The target is the nucleotidase YfbR from Gammaproteobacteria: MSNSNFGFLALALRQRLIKRWSLMHSVQPESVLEHSAVVTLLSYLAGNIAIQQGKSVDLAVMLAHASLHDAAEVLCSDVVTPVKKANAVLQREFERLEKAAEDKLIQTLPEELQDAVAIAFAPGGYEQSLVKACDTYSAYIKCKLEVAAGNGLEFQDALSKMERVVAQVKSDFPEIDALDKMVW

The starting design is a 72-residue minibinder: NDDDDDDDDDDALFAFIRQMNALQVLAVLSGRIEEYKAIALAAAKENTPNYEFALKYVPYIFSEEFLDNYVQ

Folding the sequences together gives this model.
Amino acid sequence: MSNSNFGFLALALRQRLIKRWSLMHSVQPESVLEHSAVVTLLSYLAGNIAIQQGKSVDLAVMLAHASLHDAAEVLCSDVVTPVKKANAVLQREFERLEKAAEDKLIQTLPEELQDAVAIAFAPGGYEQSLVKACDTYSAYIKCKLEVAAGNGLEFQDALSKMERVVAQVKSDFPEIDALDKMVW
Amino acid sequence: NDDDDDDDDDDALFAFIRQMNALQVLAVLSGRIEEYKAIALAAAKENTPNYEFALKYVPYIFSEEFLDNYVQ
């Protein structure tokens, strides 16, 4: 049944072909690969803030997860969170499909790399939660930059929604609150 | 033996989701939401290995509630 003629890198680099925010016009289009780089940058900053705040976080785990967290979208598509959480049927099936896509990608790796990548896809713990917060914050950045570039027609409502979402994220994650105050 | 059937079903669901995403983009660009929704529902009846999933997925992603509040 396997139809894979490509190794892991050839498949994973297809992230550069998946356009995010596909239902909106963007001044600066963003691929899944570019998004992952932004989340990795934010995770580096947030992880260091967490360490300076006295938390025991594994920065290497955070960066690995951030860089790989959407790689499975090359198989299962970029499906936004509201769809995945709309009801129990969708949530269960998308969770299963994402795991299946990750497993297919892992199987394209040399055996000696498979365990490390499997952990990076789903490390668990505070590291995974903080990377998720950085992911959410990256969407807020996108909306701010589009509106600042004059694209309020497409992004002002999204920015207003993301302001509310990020307010909760800053309450839940002091690292994101500190980042928001320090780096603009 | 069931592993091979599961892999085929997963590949078919991946393809179905990609098809629905493409129809969604066309619906938004054209403004013909109900026309593309009908096409999507017809495809779900004929081609999806998981009909229960499709009946939840398609109406939601074409709904005004979802489309008006779209955020990544």
């Amino acid at each position: 049944m396997s139809n894979s003629n490509f190794g892991f890198l050839a498949l994973a680099l297809r992230q550069r072909l998946i356009k995010r925010w596909s239902l909106m016009h963007s001044v600066q289009p963003e691929s899944v690969l570019e998004h992952s780089a932004v989340v990795t940058l934010l995770s580096y900053l947030a992880g260091n803030i967490a360490i300076q705040q006295g938390k025991s976080v594994d920065l290497a785990v955070m960066l690995a997860h951030a860089s790989l967290h959407d790689a499975a979208e090359v198989l299962c598509s970029d499906v936004v969170t509201p769809v995945k959480k709309a009801n129990a049927v969708l949530q269960r099936e998308f969770e299963r499909l994402e795991k299946a896509a990750e497993d297919k990608l892992i199987q394209t790796l040399p055996e000696e790399l498979q365990d490390a990548v499997a952990i990076a896809f789903a490390p668990g713990g505070y590291e995974q939660s903080l990377v998720k917060a950085c992911d959410t914050y990256s969407a807020y950045i996108k909306c701010k930059l589009e509106v600042a570039a004059g694209n309020g027609l497409e992004f002002q409502d999204a920015l207003s929604k993301m302001e509310r979402v990020v307010a909760q994220v800053k309450s839940d994650f002091p690292e994101i609150d500190a980042l928001d105050k320090m780096v603009w | 033996n069931d592993d091979d059937d599961d892999d085929d079903d997963d590949d078919a669901l991946f393809a179905f989701i990609r098809q629905m995403n493409a129809l969604q983009v066309l619906a938004v660009l054209s403004g013909r939401i109900e026309e593309y929704k009908a096409i999507a529902l017809a495809a779900a009846k004929e081609n999806t290995p998981n009909y229960e999933f499709a009946l939840k997925y398609v109406p939601y992603i074409f709904s005004e509630e979802f489309l008006d509040n779209y955020v990544q």

The site combines a largely hydrophobic stretch of the target, including L75, C76, V83, L90, F94 and L97, with a loop running from R20 to H25. Charged target residues such as D78, E93, R96 and K104 lie alongside. The binder meets this surface with helices 1, 3 and 4 and its C-terminal tail. All structures and outcomes here are computed predictions for the interface, not measurements. Mutated positions always belong to the binder.

Q: The first candidate changes N to R at position 69, in helix 4, where N69 makes a backbone hydrogen bond with target K161. Does the modelled complex tighten or loosen?

A: It loosens greatly, and no reliable binding arrangement emerges. A long, positive side chain near a target lysine may be unwelcome, but that is only an inference. The starting design stays.

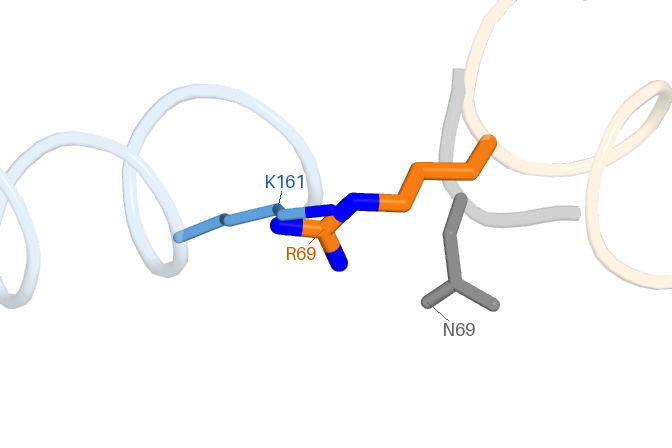
N to R at position 69 near target K161, with the variant laid onto the earlier pose, the old side chain gray, the new one orange and the target blue. In every panel, a dashed line is a polar contact in that particular model; the text follows the consensus of the predictions, so the two can differ.

Q: Take I to L at position 17, in helix 1, with K to S at position 56, in helix 3. I17 rests against target F94, and K56 against target V89 and L90. Is this candidate predicted to be affinity-enhancing, affinity-reducing or neutral?

A: Affinity-enhancing, in the model. L17 reaches target C76 as well as F94. S56 keeps L90 and hydrogen-bonds to target N87, while binder Y70 loses touch with target V80. A short polar group may suit the edge of this patch better than lysine, though neither mutation is tested alone. Both are carried forward.

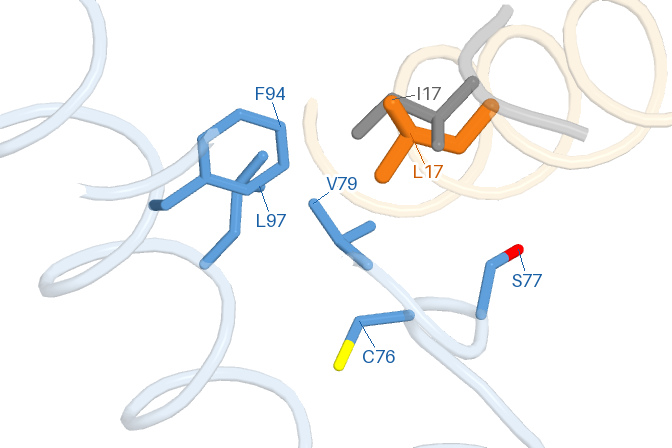
I to L at position 17, with target C76, S77, V79, F94 and L97.

Q: In helix 1, D11 forms a salt bridge with target K104. With D to F at position 11, does the modelled binder hold on more tightly?

A: Seemingly yes. F11 lies against K104, and the binder's neighboring D10 now touches that lysine and forms a salt bridge with it. Lysine has a hydrocarbon stem beneath its charged tip, so this arrangement probably satisfies both parts. F11 is kept.

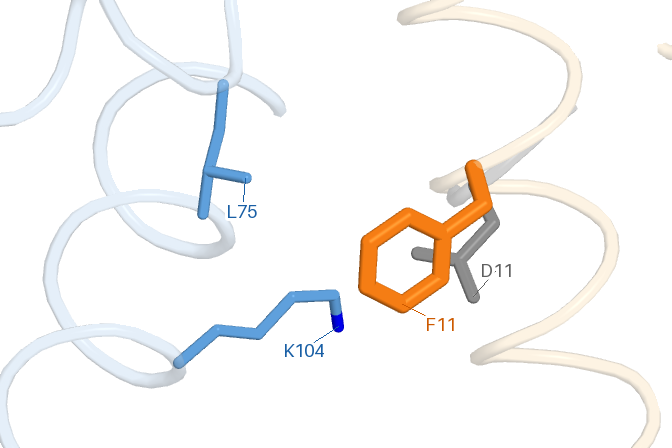
D to F at position 11, with target L75 and K104.

Q: N21, in helix 1, only grazes target S77. What does N to K at position 21 do to predicted binding?

A: Nothing notable; it holds steady. K21 forms a salt bridge with target D78, and another appears between binder E52 and target R92. Exposed charge pairs often gain little over their interactions with water, which may explain this. The mutation is set aside.

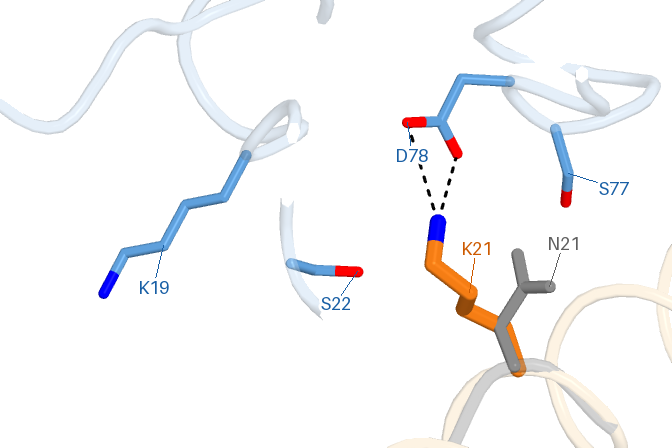
N to K at position 21, with target K19, S22, S77 and D78.

Q: Now N to K at position 21 comes with P to S at position 59. N21 again starts in faint contact with target S77, and P59, in helix 3, has no lasting target contact. Is it fair to say this candidate outperforms the best design so far in predicted binding?

A: Yes, it does. K21 again pairs with target D78, while S59 makes no consistent contact. Binder F53 gains target L97, while binder V25 and Q72 ease away from target S22 and V80, respectively. Since K21 alone changes little, the gain probably comes from S59 or the combination, perhaps because removing a proline relaxes helix 3. Both mutations stay.

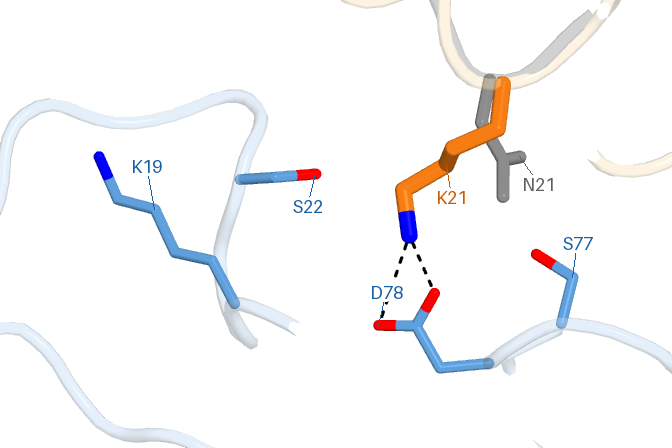
N to K at position 21, with target K19, S22, S77 and D78 nearby.

Q: Consider V to M at position 25, in helix 1, and Y to N at position 60, in helix 3. V25 brushes target S22 and L23, and Y60 covers target V83 and A86. Does the pair reduce predicted affinity?

A: Yes, it seems to fall sharply. M25 meets target S22, and N60 touches target L90 in place of V83 and A86. In the binder's tail, Y70 loses its hydrogen bond to the backbone of target S22, and V71 leaves target A158. Replacing a broad ring with a small amide may uncover hydrophobic surface, but M25 could also be responsible. Neither is kept.

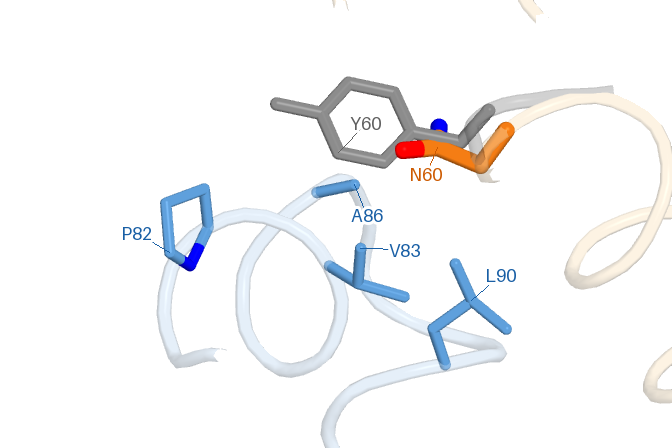
Y to N at position 60, with target P82, V83, A86 and L90.

Q: Y51, at the start of helix 3, makes no persistent contact with the target. Does Y to P at position 51 tighten or loosen the modelled complex?

A: It tightens it. P51 has no regular target contact either, so the contacts do not explain the gain. Proline often suits the first turn of a helix and may steady this one. P51 joins the best design so far.

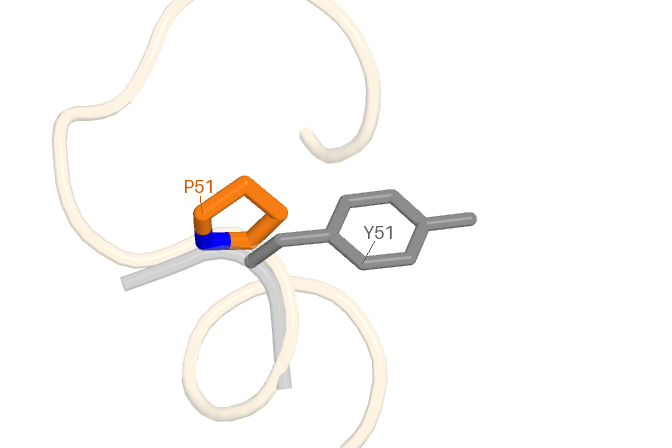
Y to P at position 51, with no target residue close enough to draw.

Q: The next candidate has V to M at position 28, in helix 1, and E to H at position 52, in helix 3. V28 touches target L23, and E52 touches target V89. Would you class its predicted effect as affinity-enhancing, affinity-reducing or neutral?

A: Affinity-reducing, by the computation. M28 and H52 keep the same partners, so the contacts offer no clear cause, and the two effects cannot be separated. V28 and E52 stay.

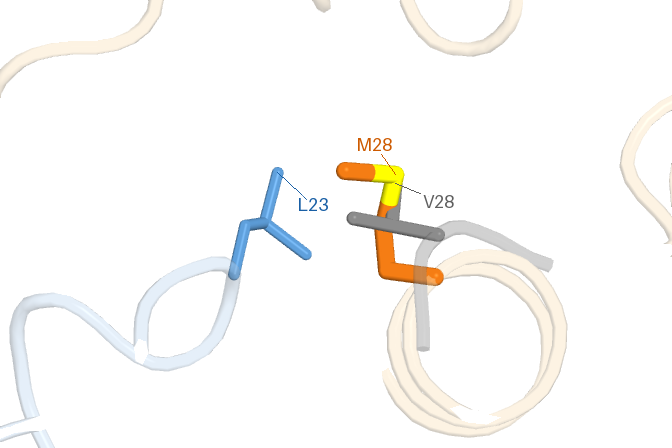
V to M at position 28, with target L23.

Q: Helix 1 receives L to M at position 17 and K to A at position 21. In the best design so far, L17 sits against target F94, and K21 only skims target S22 and D78. Is this candidate expected to hold on more tightly?

A: Seemingly not; its modelled grip loosens greatly. M17 touches target C76, F94 and L97, while A21 has no stable contact. A wider reach need not mean a better fit: flexible methionine may settle poorly here, or losing the positive charge near target D78 may matter. Both are dropped.

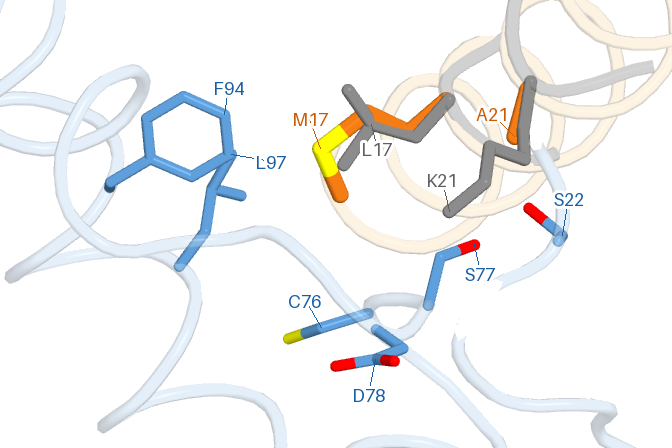
L to M at position 17 and K to A at position 21, with target S22, C76, S77, D78, F94 and L97.

Q: Y60 lies over target V83 and A86. Y70, in the binder's tail, nestles against target W21, L23 and M24 and hydrogen-bonds to the backbone of target S22. What do Y to R at position 60 and Y to F at position 70 do to predicted binding?

A: They weaken it severely, leaving no trustworthy model of the complex. Arginine brings charge to a hydrophobic patch, and phenylalanine lacks tyrosine's hydrogen-bonding hydroxyl. Either could be costly, and both tyrosines stay.

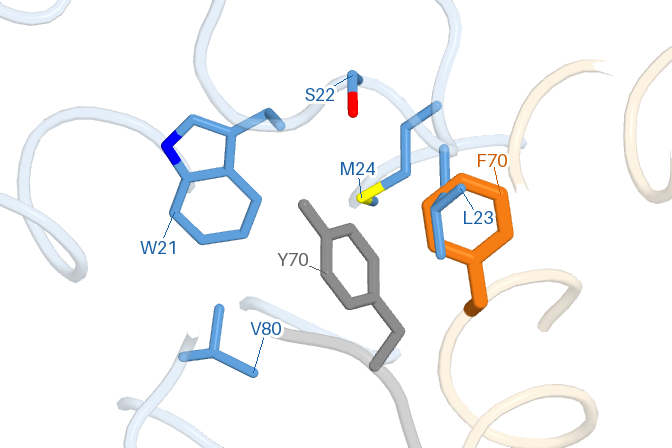
Y to F at position 70, with the variant laid onto the earlier pose beside target W21, S22, L23, M24 and V80.

Q: V25 now rests against target S22. Is it fair to say that V to I at position 25 outperforms the best design so far in predicted binding?

A: No; the two are on par. I25 touches the same serine, and its extra carbon apparently finds nothing useful to cover. V25 is retained.

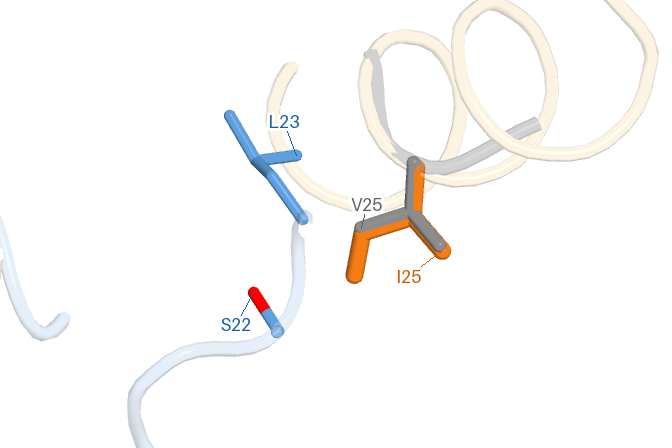
V to I at position 25, with target S22 and L23.

Q: Try D to E at position 10, in helix 1, with F to V at position 53, in helix 3. D10 forms salt bridges with target R96 and K104, and F53 fits against target L90, E93, F94 and L97. Does predicted affinity decrease?

A: Yes, it seems to drop steeply, and the model cannot place the binder with confidence. E10 preserves the charge, whereas V53 removes a large ring from a hydrophobic cluster. That makes V53 the likelier cause, though it is not isolated. Neither is adopted.

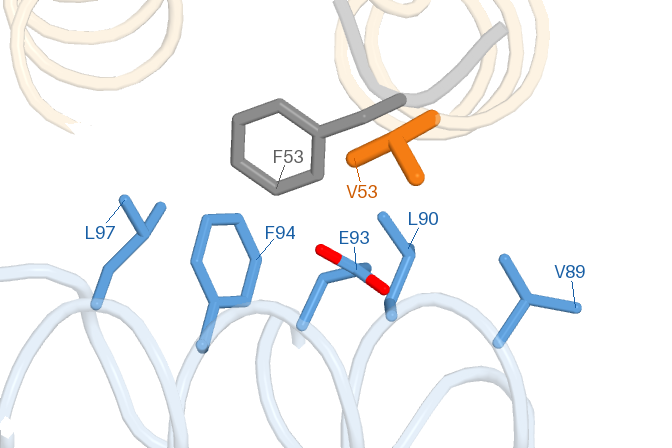
F to V at position 53, with target V89, L90, E93, F94 and L97.

Q: In helix 1, L13 contacts target L97 and L17 contacts target F94. Do L to F at position 13 and L to Q at position 17 tighten or loosen the modelled complex?

A: They loosen it greatly, and no dependable docking is found. Glutamine puts a polar amide against a hydrophobic surface, and phenylalanine may crowd its neighbors; either might account for the loss. Both leucines remain.

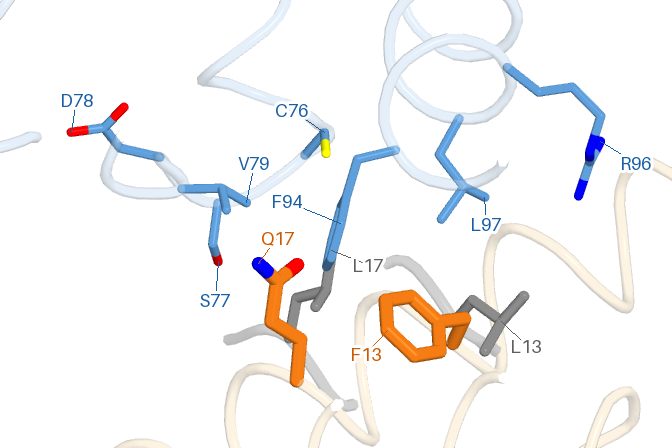
L to Q at position 17 and L to F at position 13, with target C76, S77, D78, V79, F94, R96 and L97.

Q: Also in helix 1, take L to I at position 17 and Q to L at position 24. L17 leans on target F94, and Q24 on target L23. Is the predicted effect affinity-enhancing, affinity-reducing or neutral?

A: Neutral, in the model. Both new residues keep those partners, and binder V71 gains target L23. However, binder R18 and Y70 lose their hydrogen bonds to the target backbone, and Y70 leaves target M24. Gains and losses may cancel, and position 17 seems to accept either branched side chain. The best design so far is unchanged.

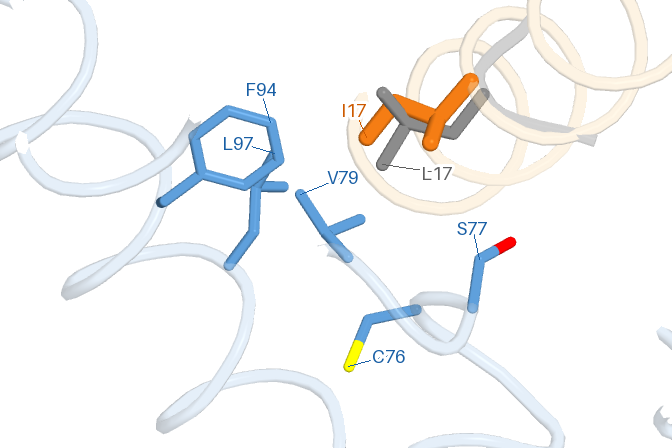
L to I at position 17, with target C76, S77, V79, F94 and L97.

Q: N50, in the loop before helix 3, hydrogen-bonds to target E93, and E52 lies against target V89. With N to L at position 50 and E to I at position 52, does the modelled binder hold on more tightly?

A: Seemingly not; its grip loosens. L50 touches target E93 but cannot hydrogen-bond through its side chain, and I52 has no regular partner. Binder F14 gains target A100, while binder D10 fits less closely against target K104. This charged rim probably prefers polar neighbors, though the mutations are not separated. Neither is kept.

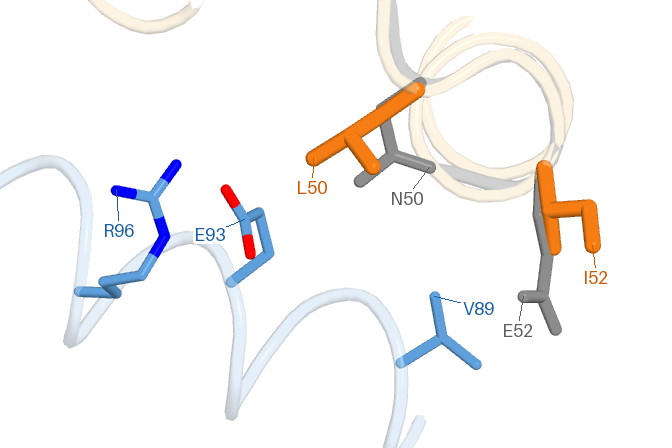
N to L at position 50 and E to I at position 52, with target V89, E93 and R96.

The best design overall carries F11, L17, K21, P51, S56 and S59. It is predicted to bind far better than the starting design, with a confidently modelled interface: NDDDDDDDDDFALFAFLRQMKALQVLAVLSGRIEEYKAIALAAAKENTPNPEFALSYVSYIFSEEFLDNYVQ

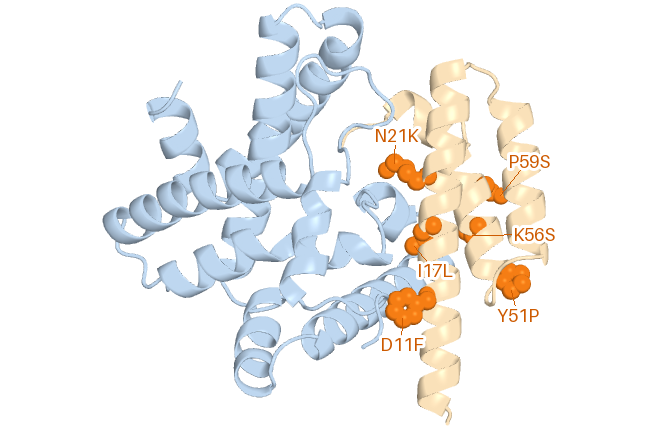
The whole final complex, with the target pale blue, the binder pale orange and the side chains that differ from the start as orange spheres.

The predictions favor a hydrophobic center for this target. Binder F14 covers target L75, C76, L97, A101 and K104, while binder F53 covers target L90, E93, F94 and L97. Around these rings belong leucine at position 13, leucine or isoleucine at 17, and Y57, Y60, I61 and F66 over target V83. The binder's Y70, V71 and Q72 hold the loop around target W21. Several of these residues are never varied, so their importance is inferred from contacts.

At the rim, the models favor an acid at position 10 for target R96 and K104, phenylalanine at 11 against that lysine, and hydrogen-bonding side chains at 50 and 56 for target E93 and N87. Helix shape also appears to count, with proline favored at the start of helix 3 and probably not in its middle.

The predictions discourage arginine at position 69 and, less certainly because the mutations come in pairs, shrinking F53, replacing Y60 or Y70, putting glutamine or methionine at 17, and making positions 50 and 52 hydrophobic. An added salt bridge or a longer side chain does not by itself promise tighter predicted binding.